# Reshaping a minibinder for Mini-ribonuclease 3

The starting design is a helical minibinder of 65 residues, set against Mini-ribonuclease 3 from Eubacteriales.

Target: MSNEILSAQEIQKMSALALAHIGDAVFELLVRTELCRNGLSVNGNLHKQTVAKVCAPAQAAFLERIFPHLNEQEEAVYRRGRNAHVHAIPQNATRAQYGKATGLEALFGMLYLSGQKERIAQLYAMGREEETNAV

Starting binder: NIIADFQRAAEIISGSKSDDEAIRKLRDFFRDMSNGTRSYLLRKALKKGFINMKQYERFLAVLVQ

Structure prediction before any mutation:
Amino acid sequence: MSNEILSAQEIQKMSALALAHIGDAVFELLVRTELCRNGLSVNGNLHKQTVAKVCAPAQAAFLERIFPHLNEQEEAVYRRGRNAHVHAIPQNATRAQYGKATGLEALFGMLYLSGQKERIAQLYAMGREEETNAV
Amino acid sequence: NIIADFQRAAEIISGSKSDDEAIRKLRDFFRDMSNGTRSYLLRKALKKGFINMKQYERFLAVLVQ
């Protein structure tokens, strides 16, 4: 699994939504790993804590925090996901939030498929609100 | 195709006048899907804002064995 890295050309051929499908799993794994490292919720609401960090409004806010740090390739993939066609608009998130969340997932999908695990860790650390308060 | 399946599930939810209507339409749409796929699609609907937590819990109970 860890040795199956796609070329830039192969990733470019994937649709933005396919990249986002992969990135959905990647981002959720990062969130669940963080919650495990933090000892899980003492109130037994782990499911709600996970959803609170992976829902579209939370992902949109995460993207906004990391956006200034994206390089040109990363921003291009983000825009592909943000601009992907959708057939319905959710009632519990704005159109803009949905687009940003999808773009974030496409970005993390591309980074994973190209084997950029250190970059994923860097961007995840930047987007966590705890990192902005650690100084 | 899971991507298309989610888009269709989202359309059903957004186009339904009530939770009962959404459940009826989703039951028909999910008919040939595994419980794993049904659960995945409902959780994605929660994450993407198409249903709230109360709807998610109810939809799981009636659509996923």

The binder's first helix rests on the target's L17, A18, H21 and H87. Its third helix presents R43, K47 and K48 to the target's acidic D24, E28 and E105. A binder loop carrying G49 and F50 follows the target's loop from A88 to N92, and the fourth helix leans on the target's H47 and K48.

Every structure and outcome here is computed, with no binding measurement behind it. Each candidate is made from the best design so far, the template, and compared with it.

## 1. Position 49

Does G to S at position 49 gain binding? No, the prediction is neutral. Serine keeps glycine's backbone hydrogen bonds to the target's Q91 and N92 and adds packing on N92, while the binder's Q7 loses its hydrogen bond to the target's H87. The template stays.

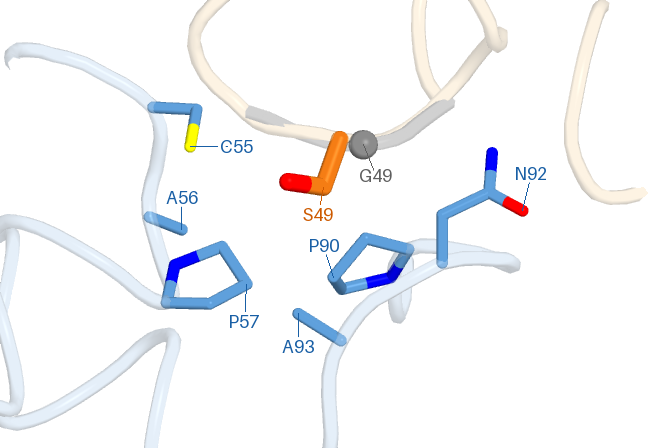
G to S at position 49 near the target's A56, P90 and N92, with the old side chain gray, the new one orange and target residues blue. The close-ups each come from a single predicted structure, whose polar contacts are dashed; the discussion ignores those that don't recur across predictions.

## 2. Positions 40 and 52

Are Y to F at position 40 and N to Y at position 52 a step backward? No, a predicted step forward. Position 40 gives up its hydrogen bond to the target's H21 and now only grazes it. Y52 packs on the target's Q91 and N92, where asparagine hardly reached, and the binder's Q55 gains a hydrogen bond to Q91. Neither mutation can claim the credit alone, and both enter the template.

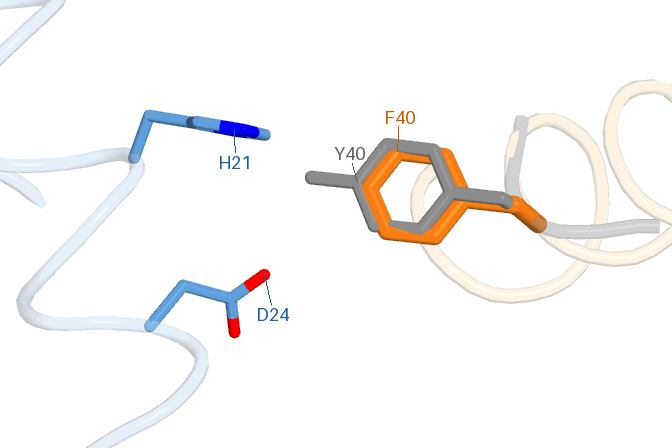
Y to F at position 40, beside the target's H21 and D24.

## 3. Position 46

Would L to F at position 46 bind less well than the template? Yes, the prediction is weaker. Both side chains pack on the target's V51, but the binder's M53 now loses its own contact with V51. The larger ring may crowd this patch, and leucine stays.

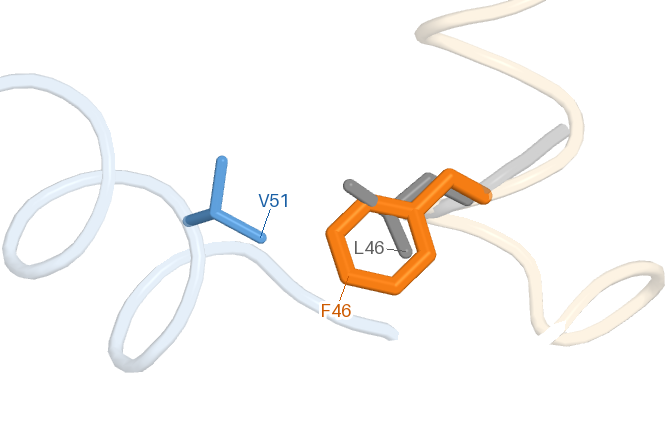
L to F at position 46, with the target's V51.

## 4. Position 14

Does S to A at position 14 help or harm? Neither, as modelled. Serine's hydrogen bond to the backbone of the target's I89 disappears, and alanine just brushes A88 and I89. That bond seems dispensable, but the template is unchanged.

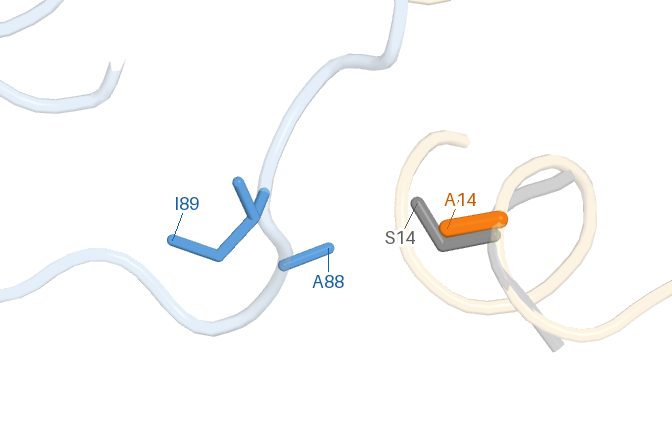
S to A at position 14, next to the target's A88 and I89.

## 5. Positions 6 and 51

Do F to Y at position 6 and I to T at position 51 gain binding? No, predicted binding falls sharply, and the candidate cannot be placed reliably. F6 had only skimmed the target's Y98, and I51 its Q91 and N92. Both mutations add polarity and might disturb the binder's own packing, though the contacts cannot say. Neither is kept.

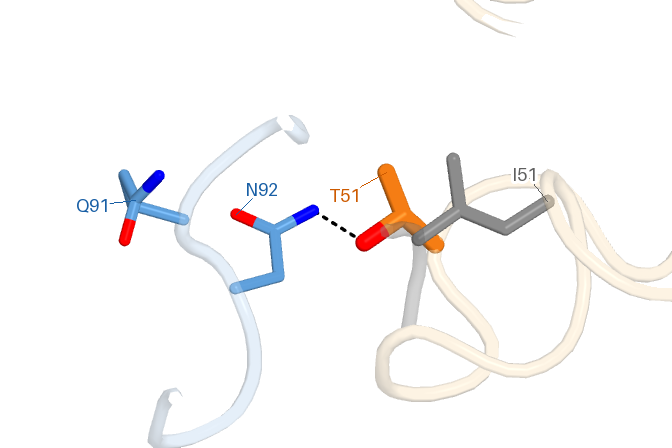
I to T at position 51, near the target's Q91 and N92.

## 6. Positions 14 and 43

Are S to A at position 14 and R to Y at position 43 a step backward? No, predicted binding improves, and both join the template. Arginine formed a salt bridge with the target's E28 but sat near its positive R32. Tyrosine hydrogen-bonds to E28 and packs on the target's E28, H47 and V51. Since the alanine was neutral alone, tyrosine probably drives the gain, adding packing while removing charge repulsion.

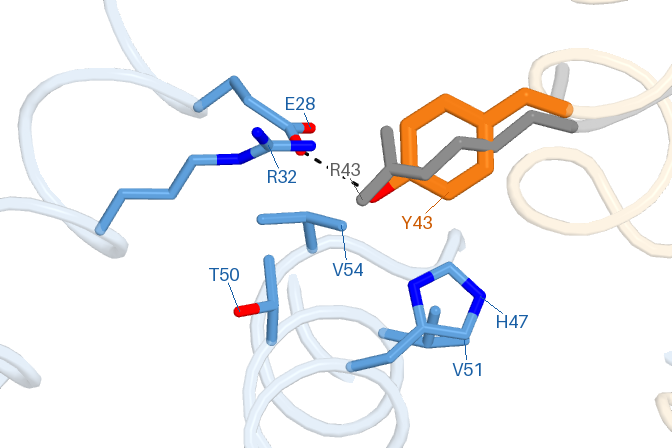
R to Y at position 43, among the target's E28, R32, H47 and V51.

## 7. Position 61

Would A to S at position 61 bind less well? No, it is expected to bind about as well. Neither residue makes lasting contact with the target, and alanine stays.

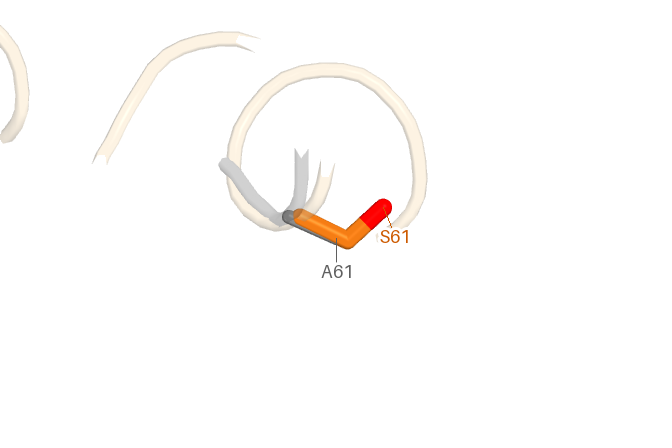
A to S at position 61, with no target residue close enough to draw.

## 8. Position 7

Does Q to G at position 7 help or harm? Neither, in the prediction. Glutamine only brushes the target's L17, H85 and H87 in this template, and glycine still grazes H87, so there seems little to lose. The template stands.

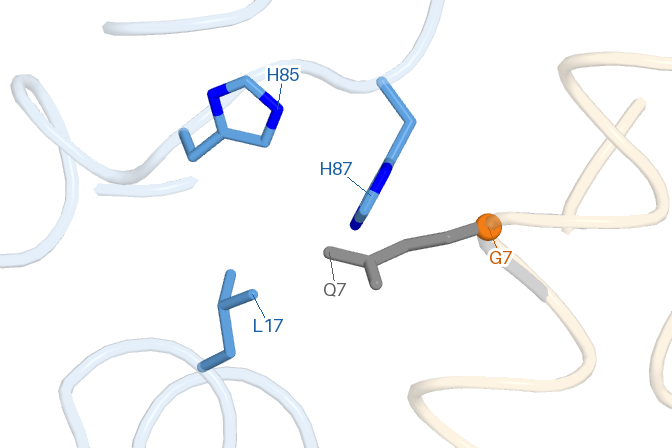
Q to G at position 7, with the target's L17, H85 and H87.

## 9. Position 47

Does K to L at position 47 gain binding? No, the predicted loss is large, and no dependable binding arrangement emerges. Lysine forms salt bridges with the target's D24 and E28, packs on V54 and bonds backbone to backbone with A56. Leucine cannot pair with those acids, which probably removes an anchor. Lysine stays.

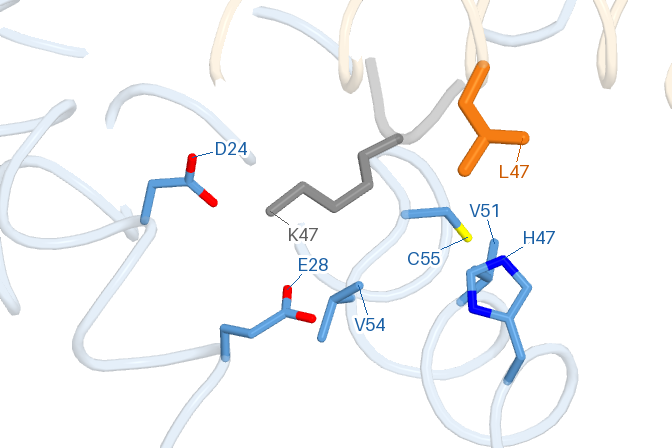
K to L at position 47, laid onto the earlier design's pose, with the target's D24, E28 and V54.

## 10. Position 52

Is Y to N at position 52 a step backward? No, the computed binding moves forward, and asparagine returns to the template. Tyrosine's packing on the target's Q91 and N92 goes, as do several hydrogen bonds to those residues, while the binder's G49 regains a backbone hydrogen bond to N92. The loop may sit more naturally, but the contacts do not clearly explain the gain. The result hints that candidate 2 owed more to F40.

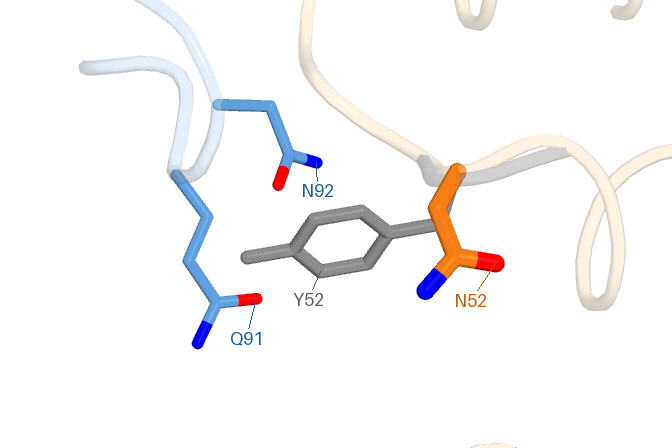
Y to N at position 52, beside the target's Q91 and N92.

## 11. Positions 37 and 53

Would T to V at position 37 with M to E at position 53 bind less well? Yes, far less well by prediction. Position 37 has no stable target contact either way. Methionine packs on the target's K48 and V51, whereas glutamate keeps only K48. The binder's Y43 also leaves V51, and its K47 and K48 lose hydrogen bonds to the target's A56 and T102. Both mutations are dropped.

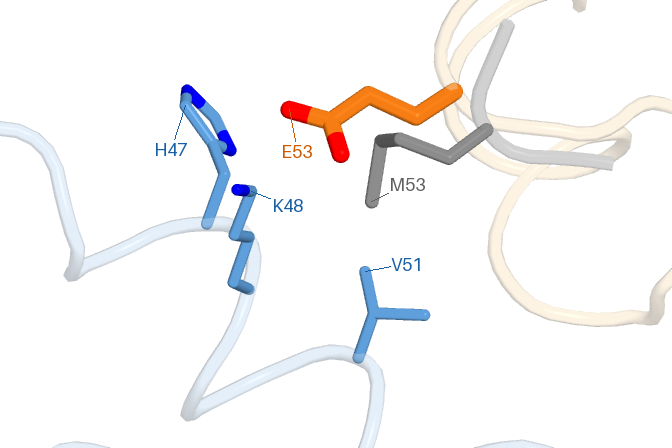
M to E at position 53, with the target's H47, K48 and V51.

## 12. Positions 16 and 53

Do S to A at position 16 and M to E at position 53 help or harm? They harm predicted binding, and neither is kept. Position 16 stays off the interface. Glutamate now hydrogen-bonds to the target's H47, yet the same contacts with V51, A56 and T102 vanish. Although never tested alone, glutamate is the shared suspect, plausibly because a charge suits the nonpolar V51 poorly.

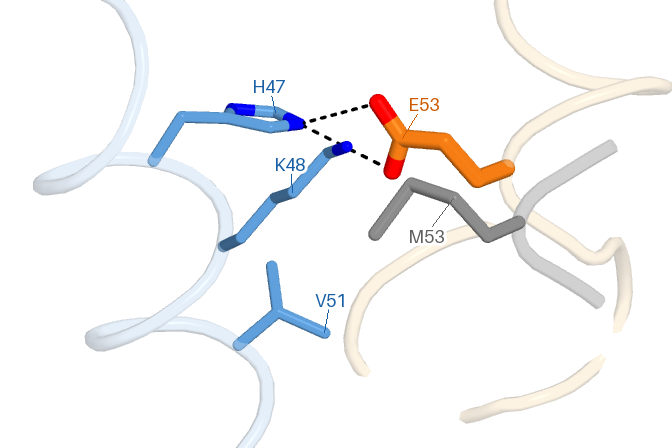
M to E at position 53 in this candidate, near the target's H47, K48 and V51.

## 13. Positions 6 and 50

Do F to S at position 6 and F to M at position 50 gain binding? No, modelled binding declines. Methionine packs on the target's A88, I89, P90 and Y98 just as phenylalanine does, while position 6 loses its faint touch on Y98. The contacts do not reveal which ring is missed, and both phenylalanines stay.

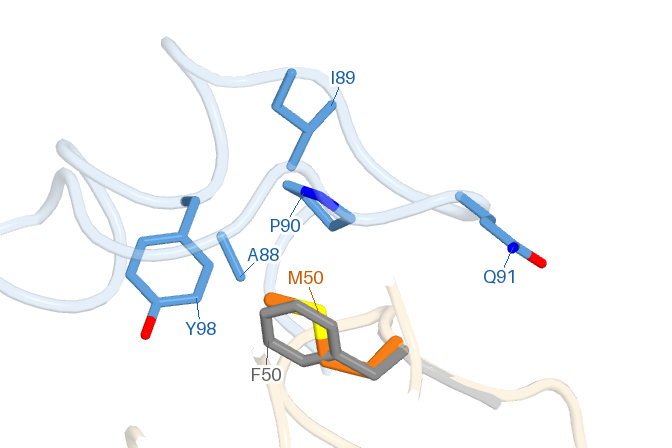
F to M at position 50, among the target's A88, I89, P90 and Y98.

## 14. Positions 11 and 50

Are E to R at position 11 and F to I at position 50 a step backward? Yes, predicted binding worsens. Arginine still packs on the target's H87 but lacks glutamate's hydrogen bond to it. The shorter isoleucine holds the target's P90 and loses A88, I89 and Y98. Either could be responsible, and neither is adopted.

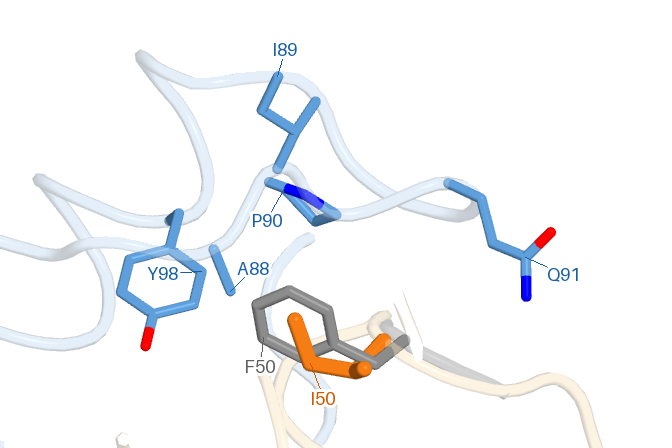
F to I at position 50, with the target's A88, I89, P90 and Y98.

## 15. Position 7

Would Q to G at position 7 bind less well than the current template? No, about as well in the model. Glutamine now packs on the target's H87 and glycine hardly meets it, so this contact appears to matter little. Glutamine remains.

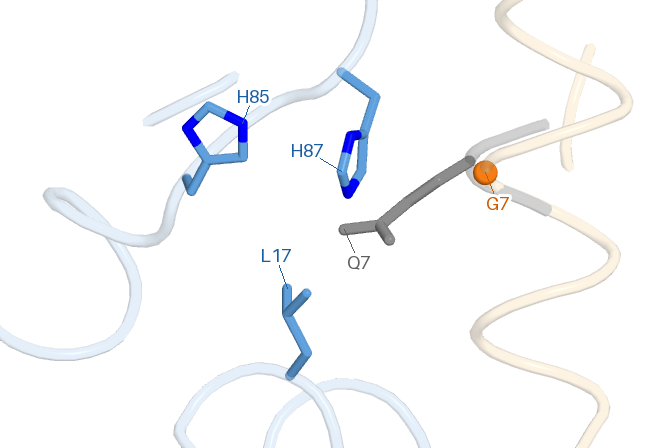
Q to G at position 7, near the target's L17, H85 and H87.

## 16. Position 14

Does A to L at position 14 help or harm? It harms predicted binding severely. Leucine packs on the target's A88, which alanine only brushes, but the binder's K47, K48 and G49 lose hydrogen bonds to the target's A56, T102 and Q91. The extra bulk may wedge the proteins apart, so alanine stays.

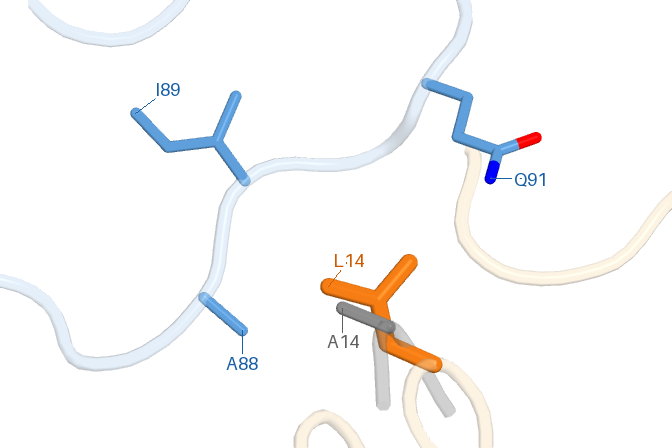
A to L at position 14, beside the target's A88, I89 and Q91.

## What the predictions favor

Candidate 10 is the best design, with a confidently modelled interface and far better predicted binding than the start. It carries S to A at position 14, Y to F at position 40 and R to Y at position 43.

Final binder: NIIADFQRAAEIIAGSKSDDEAIRKLRDFFRDMSNGTRSFLLYKALKKGFINMKQYERFLAVLVQ

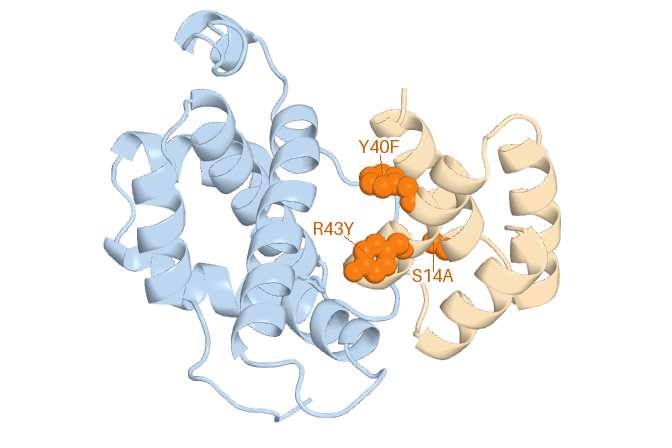
The final complex, with the target pale blue, the binder pale orange and side chains that differ from the start as orange spheres.

The predictions favor lysine at binder position 47, against the target's D24 and E28, and an uncharged tyrosine at 43, where the target's E28 lies near R32. The binder's K48, never varied, pairs with the target's E105. Around the target's V51, they favor the nonpolar leucine at 46 and methionine at 53.

The best design also sets F40 against the target's H21, E11 against H87, and F50 across A88 to P90 and Y98, although none of these was varied alone. Along the target's loop, small residues suit binder positions 14 and 49, and asparagine outdoes tyrosine at 52. Positions 7 and 61 tolerate the changes tried.

The changes to avoid are bulk at 14 or 46, loss of the charge at 47 and, less certainly, an acid at 53 or replacement of F6, I51 or F50. A new local contact seems a poor trade when it disturbs the hydrogen bonds made by binder residues 47 to 49.